Side-chain changes in a minibinder against a Mesorhizobium DUF922 protein

The target was a DUF922 domain-containing protein from Mesorhizobium, possibly a single domain of it. Its site comprised an exposed strand edge and the neighbouring helices and loops.

Target sequence: MLRGGDTDQLAKGQESDQRGNHLGHKHAWMFLLVNLALLGLGSREADARLRVTEKTEYFAVSGTSIAELLDSLRRAHSNFDAETHWDVSVNHTWRQSGKTCRMTSVDVSLKLTVLLPKLATKVPPDVQARWDKFLAGVIVHENGHVKLYKSTAKDLDRSLGALSRSCDVFLRDAAAVTQDGYKRMQKANDDYDAETDHGAKQGGTLF

Starting 73-residue minibinder: MEEEKETFTLTLIFSFTREVLDKDGDKKITVKVQQEKTIPVTRTKKGNDITYKAHTKPSSDEAQTNRYFRFLQ

Predicted structure:
């Protein structure tokens, strides 16, 4: 699947074994010093960072009675009152040593956008109280999605940070880890929706 | 030591399926998500030290949305 013209002339034809041993290690002494260095470096994960941006957007709901507010919600969206959208990007670096590529840094950027209803009209106090209870239930549910997307994105970050492979498959395997992470993020949140009946078990209805 | 930089691109195809509720909120449907992404990669060489940088962007389509359905069927 790779189409890149990676013509790394320096890595292949240049007696890389001797240059890879550039410090003139002896087998016996290198074993002691290399073990200390390898244990320190070889067990380190890449520098892995998760950055989260949360944005709340609103759509207007108008009316002065519960029935009118329900009609306004239905006109805005036929069957949903809120949603959470996720967007992930990944920046990573890796280092080649001989024929081995090792992830050295990972930055996962998770952008979460929550869409919530917002009253655009003044309502009587009893209608306001029911709206507030309804909205609190919606927010509890959407916060559950936010929490799950954060934790699953952190898992992706860690999985990428641990990646070490032969260089000829490194990018393929990094893409596979990323795709698996996307699937796990969606599955965790779809399971949450199924378990909570899309939030109905966690919050009031406007009814 | 002199620093050599090279930039190239890779084309990756991301593909997965997802089961979601339909627009009425009462029937499971399968949605396929497939994207082709061209990823710039920068290779930097200083002597025997070779490092690479890449940026992978995700999809931002409907398949990345969870909805709070108004009714529980």
């Amino acid at each position: 699947m790779l189409r890149g013209g990676d013509t790394d002339q320096l890595a292949k034809g240049q007696e890389s074994d001797q240059r890879g041993n550039h410090l003139g290690h002896k087998h016996a002494w290198m074993f002691l010093l290399v073990n200390l260095a390898l244990l320190g470096l070889g067990s380190r994960e890449a520098d892995a960072r998760l950055r989260v941006t949360e944005k709340t957007e609103y759509f207007a709901v108008s009316g002065t009675s519960i029935a009118e507010l329900l009609d306004s919600l239905r006109r805005a969206h036929s069957n949903f009152d809120a949603e959470t959208h996720w967007d992930v990007s990944v920046n990573h670096t890796w280092r080649q040593s001989g024929k081995t590529c090792r992830m050295t840094s990972v930055d996962v950027s998770l952008k979460l956008t929550v869409l919530l209803p917002k009253l655009a009209t003044k309502v009587p106090p009893d209608v306001q109280a029911r709206w507030d209870k309804f909205l609190a239930g919606v927010i509890v549910h959407e916060n559950g999605h936010v929490k799950l997307y954060k934790s699953t994105a952190k898992d992706l970050d860690r999985s990428l940070g641990a990646l070490s492979r032969s260089c000829d498959v490194f990018l393929r395997d990094a893409a596979a880890v990323t795709q698996d992470g996307y699937k796990r993020m969606q599955k965790a949140n779809d399971d949450y929706d199924a378990e909570t009946d899309h939030g109905a078990k966690q919050g009031g209805t406007l009814f | 030591m002199e620093e050599e930089k090279e930039t190239f691109t890779l084309t990756l195809i991301f593909s997965f399926t997802r089961e979601v509720l339909d627009k009425d909120g009462d029937k499971k449907i399968t949605v396929k998500v497939q994207q082709e992404k061209t990823i710039p990669v920068t290779r930097t060489k200083k002597g025997n030290d070779i490092t690479y940088k890449a940026h992978t962007k995700p999809s931002s389509d409907e398949a990345q949305t969870n909805r709070y359905f108004r009714f529980l069927q």

Structures and outcomes were computed rather than measured, and every verdict on binding came from a predicted interface score.

Initially, binder residues 50–70 ran along target residues 79–96, pairing backbone to backbone in two stretches, while the binder's first strand lay against a target helix. Each step was compared with the parent sequence, the best design up to that point. Residues below are the binder's unless assigned to the target.

1. L21->Y, R67->P and F71->K together left predicted binding about the same and were not kept. Proline gave up a salt bridge to target E83, while K71 formed one with target D197 and Y21 reached target H198. Gains and losses may have cancelled in the shifted pose.

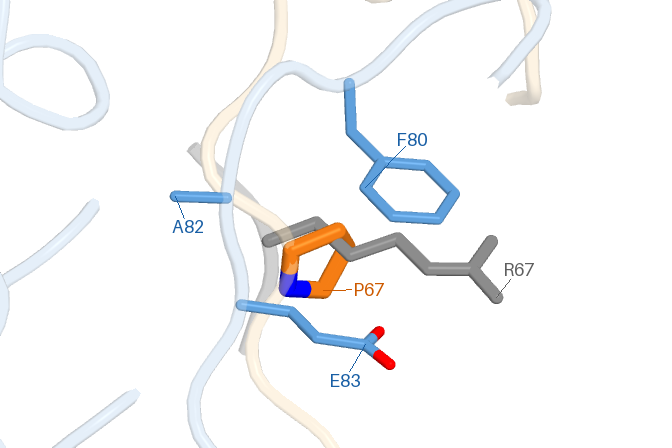
R67->P near target F80, A82 and E83, with the old side chain gray, the new one orange and target residues blue. Here and below, any dashes link polar atoms that lie close in one sampled model; the text follows the consensus of the predictions, so the two can differ.

2. F8->E, in the first strand, made no appreciable difference to the score and was set aside. Phenylalanine had only grazed target D6 and glutamate found no steady partner, suggesting a peripheral position.

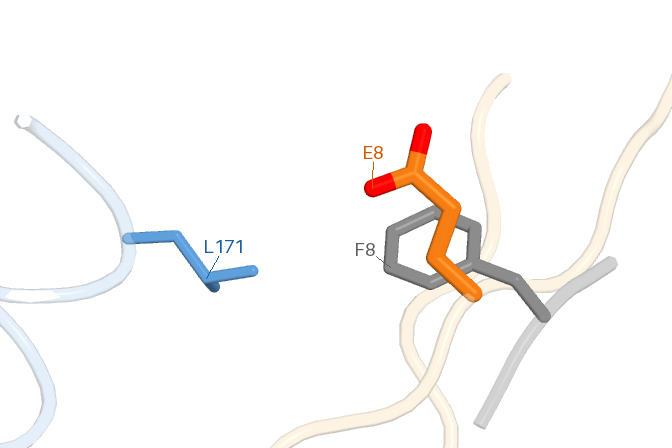
F8->E near target L171, with the old binder overlaid on the new pose.

3. R43->F, in the second strand, was expected to hurt greatly and was rejected. No reliable pose emerged, a loss that arginine's marginal contact with target D6 did not explain.

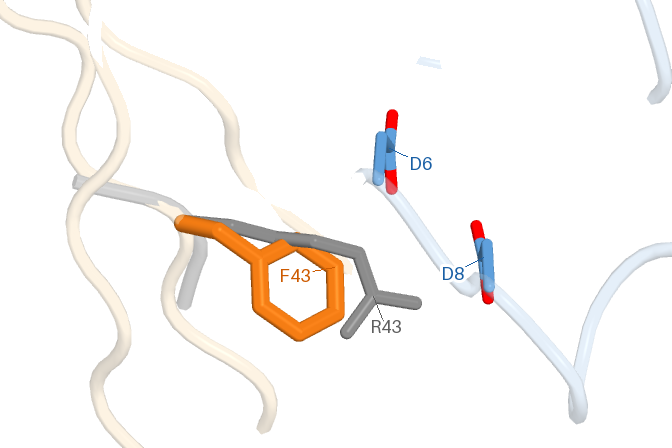
R43->F near target D6 and D8, with the variant overlaid on the earlier pose.

4. L72->E was predicted to boost binding and entered the parent sequence. Leucine in this terminal loop had lacked a steady partner, whereas glutamate lay against target R74 and F207. Its salt bridge with that arginine probably supplied the gain.

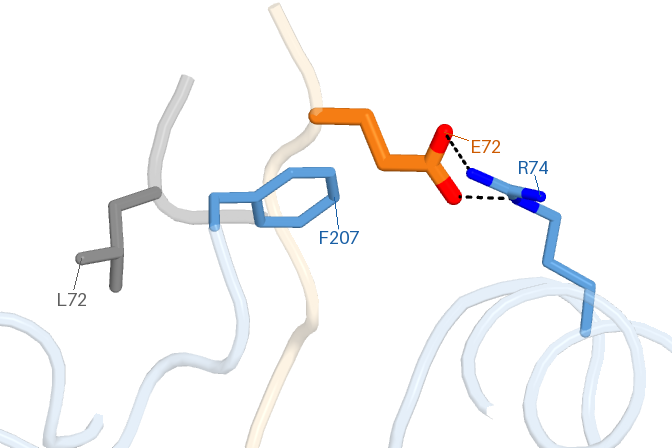
L72->E with target R74 and F207, the old binder overlaid on the new pose.

5. With A54->G, H55->Y and F71->S, the modelled interface deteriorated, and the parent sequence stood. Glycine preserved backbone pairing with target H92 but lacked the methyl group that had met target W94. S71 lost phenylalanine's packing on target H198. These losses may have outweighed Y55's added contact with target S89.

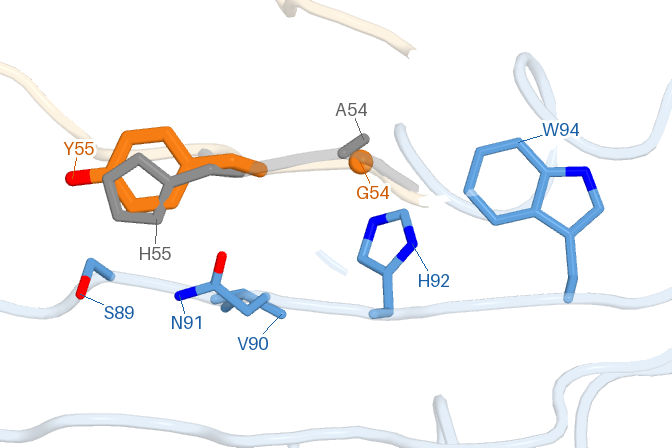
A54->G and H55->Y beside target S89, V90, N91, H92 and W94.

6. F8->E, H55->N and P58->L were jointly superior by the score and were carried forward. Histidine had merely rested on target N91; asparagine hydrogen-bonded to target S89, N91 and the V90 backbone. L58 packed on target W86 and Y182 and paired with the V88 backbone, probably aided by the amide hydrogen that proline lacks. S60 also paired with target W86 as the pose shifted, although Q64 lost its pairing there. Since F8->E alone had been neutral, the other changes were the likelier contributors.

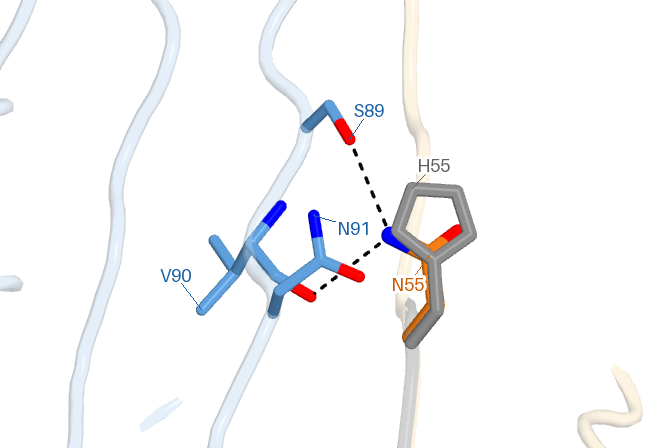
H55->N beside target S89, V90 and N91.

7. F14->W with R18->Q was expected to reduce affinity, and both were discarded. Phenylalanine had nestled against T178, Q179 and Y182 of the target helix; tryptophan, perhaps too bulky, only brushed target Q186. Q18 lost arginine's already faint contacts, and the pose moved.

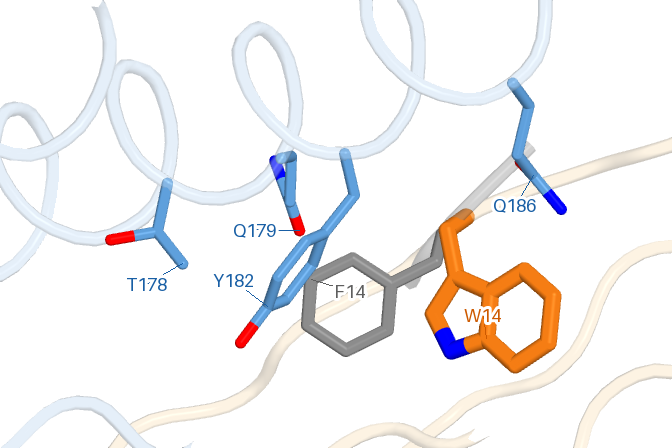
F14->W near target T178, Q179, Y182 and Q186.

8. D49->N, Y52->H and L58->D proved far inferior by the score, gave no dependable pose and were dropped. In the parent sequence, D49 had formed a salt bridge with target R95, Y52 had engaged target W94 and Q96, and L58 had met two aromatic rings. Removing the charge, shrinking the ring or putting an acid among aromatics could each have been costly.

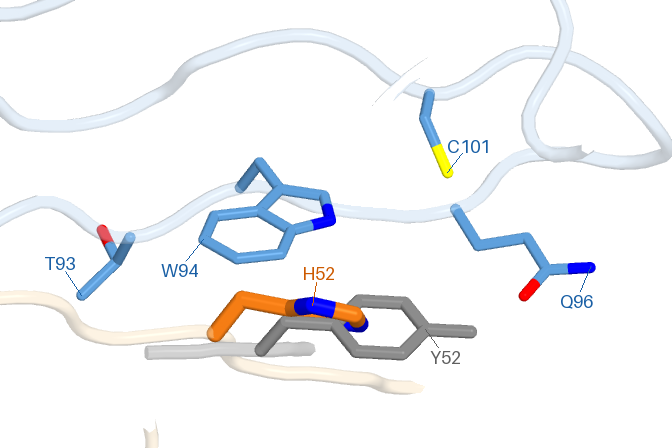
Y52->H near target T93, W94, Q96 and C101, with the variant overlaid on the earlier pose.

9. F16->E and E19->M were predicted to diminish binding and were not retained. F16 had packed on target Y182 and Q186, whereas glutamate scarcely reached the latter in the shifted pose. Position 19 had no steady contact before or after, so the lost ring seemed the likelier cause.

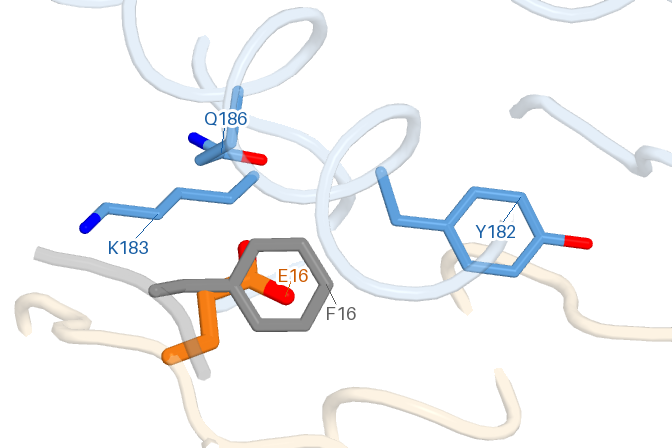
F16->E near target Y182, K183 and Q186.

10. The modelled interface deteriorated sharply with F14->S and S59->K, leaving no trustworthy pose, and the parent sequence was unchanged. Serine was probably too small to replace phenylalanine against the target helix, though replacing S59, which had rested on target D87, may also have mattered.

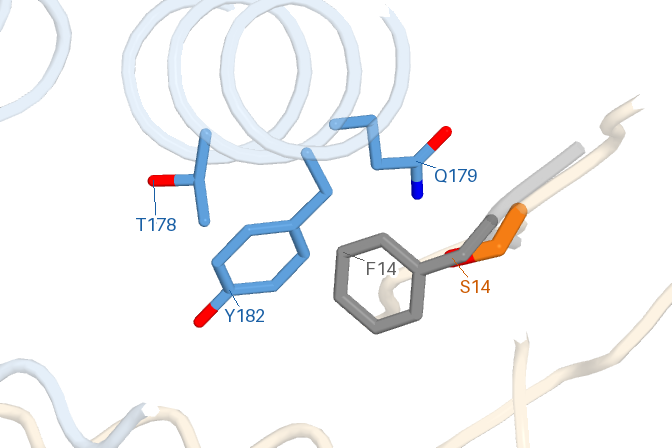
F14->S near target T178, Q179 and Y182.

11. N66->D with F71->K was expected to enhance affinity, and the pair was adopted. N66 had lost its initial contacts by this stage. In a shifted pose, aspartate restored backbone pairing with target T84, packing on target H145 and a hydrogen bond to target Y149, despite the like charges of target D190 and D193 nearby. K71 exchanged phenylalanine's contact with target N79 for target A200, T205 and the H198 backbone. Neither change was tested alone.

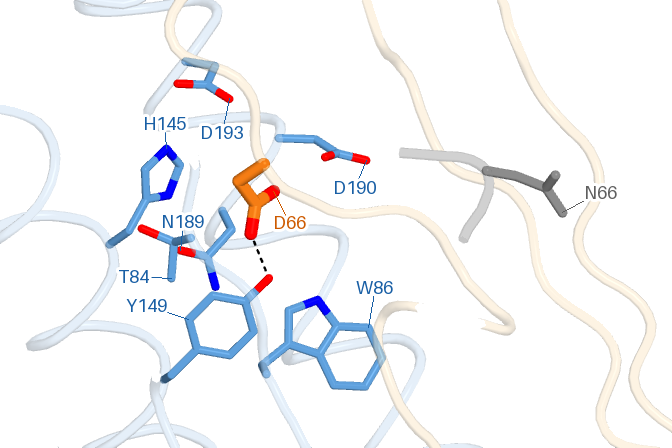
N66->D among target T84, H145, Y149, D190 and D193, with the old binder overlaid on the new pose.

12. S15->N and T65->S were inferior by the score and were left behind. N15 added a backbone hydrogen bond to target K183, but S65 lost threonine's contacts with target E83 and H85. Hydrogen bonds from R18, E19 and K23 also disappeared, suggesting a wider loosening.

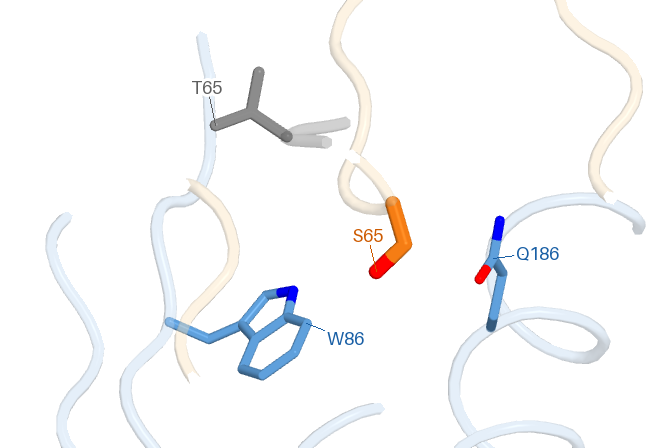
T65->S near target W86 and Q186, with the old binder overlaid on the new pose.

13. E19->P, V20->H and K53->R were expected to hurt and were rejected. Proline lost the backbone hydrogen bond that E19 had by now made with target D190, H20 found no partner, and R53 only skimmed target T93, where lysine had packed. The pose shifted, possibly because proline distorted the first strand.

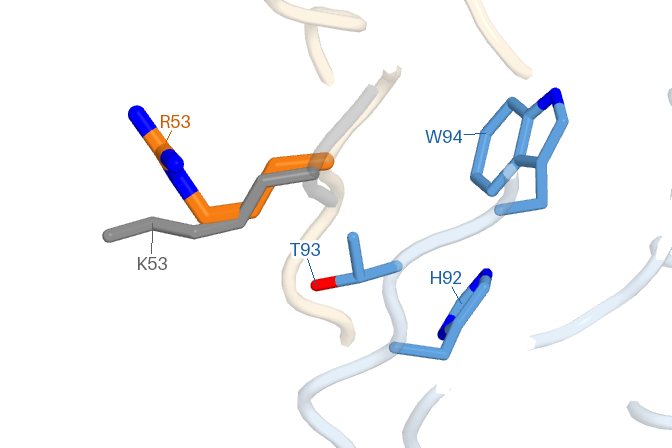
K53->R near target H92, T93 and W94.

14. E19->D alone was predicted to diminish binding, so glutamate stayed. The backbone bond to target D190 vanished, along with R18's contacts to target Q186 and D190 and L21's to target H198. As the charge was unchanged, aspartate's shorter side chain and poorer strand propensity may have unsettled this segment.

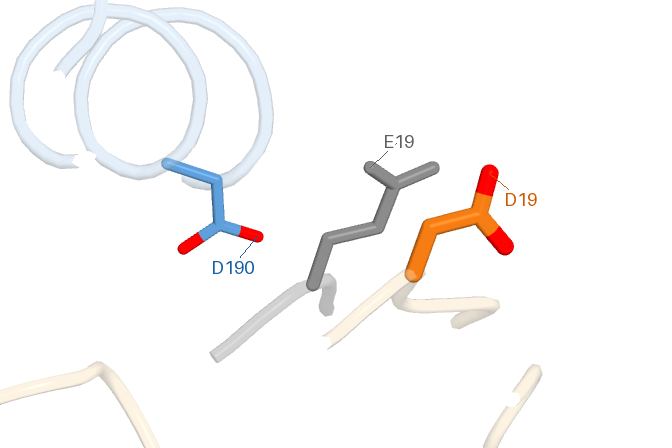
E19->D near target D190.

15. I50->K with Y68->R was expected to reduce affinity severely and was discarded. K50 kept its backbone pairing with target Q96 but lost the packing there. Y68 had paired with target D81 and A82 and set its ring among target V138, H141, G199 and G204. Arginine held none of these contacts, suggesting that this pocket suited an aromatic ring better than a flexible cation.

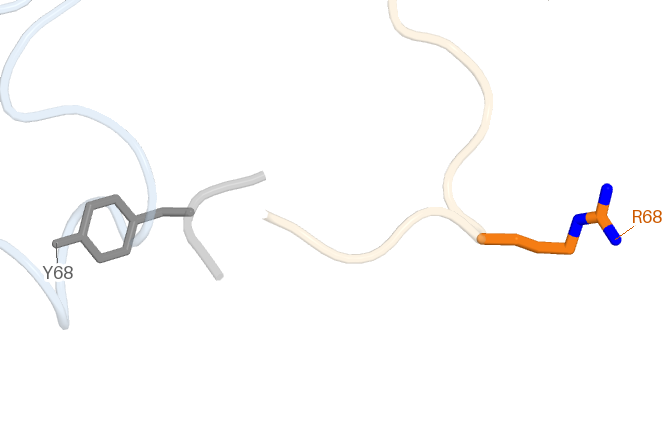
Y68->R, with the old binder overlaid on the new pose and no target residue close enough to draw.

16. With T56->P and T65->S the modelled interface improved, and both joined the parent sequence. Proline retained backbone bonding to target V90 and added packing on target V90, H92 and T178. S65 kept the hydrogen bond to target E83 but lost contact with target H85. Given that T65->S had also featured in step 12, proline's snug ring was the more plausible source of the gain.

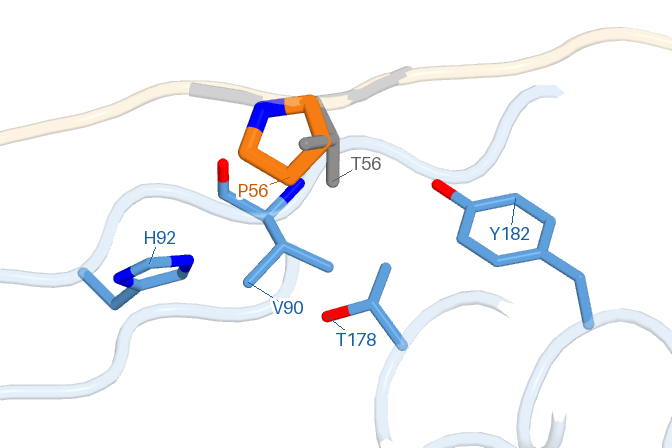
T56->P among target V90, H92, T178 and Y182.

17. L12->Q, K57->E and Q73->E were predicted to diminish binding greatly and were not kept. Polar Q12 lost leucine's packing on target A175, T178 and Q179, perhaps the main cost. E57 only grazed target S89, where lysine had packed, while position 73 still rested on target F207.

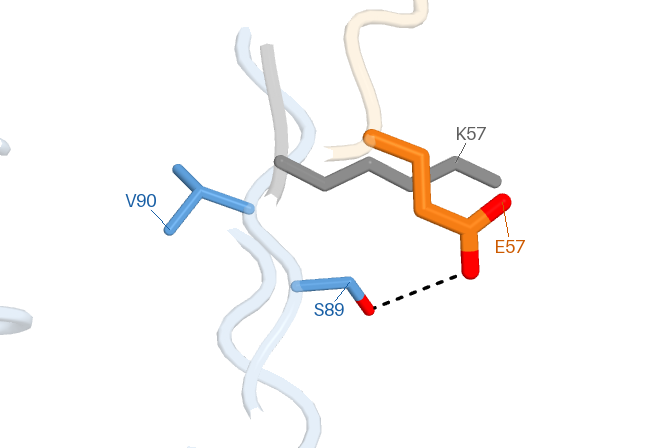
K57->E near target S89 and V90, with the old binder overlaid on the new pose.

The best design came from step 16 and carried F8->E, H55->N, T56->P, P58->L, T65->S, N66->D, F71->K and L72->E. It was far superior to the start by the score, with a confidently predicted interface.

Final sequence: MEEEKETETLTLIFSFTREVLDKDGDKKITVKVQQEKTIPVTRTKKGNDITYKANPKLSSDEAQSDRYFRKEQ

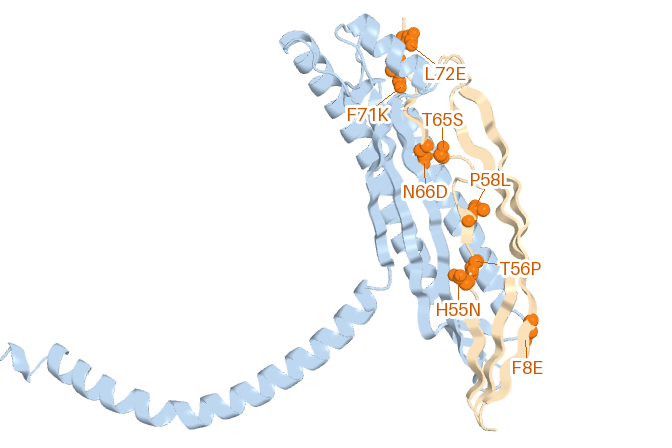
The final complex, with the target pale blue, the binder pale orange and the changed side chains as orange spheres.

Overall, the predictions favored backbone pairing along the target's strand edge, supported by fitted side chains: Y52 and A54 against target W94, polar N55 beside target S89, compact P56 by target V90, and hydrophobic L58 against target W86 and Y182. They favored hydrophobic L12, F14 and F16 on the target helix, aromatic Y68 by target V138 and H141, D66 hydrogen-bonded to target Y149, and acids at 49 and 72 facing target R95 and R74. They disfavored polar or charged replacements at the hydrophobic positions and tryptophan at 14, though this evidence came from combined changes. R43->F and E19->D were each disfavored alone, so even side chains with modest direct contact could not be assumed free to change.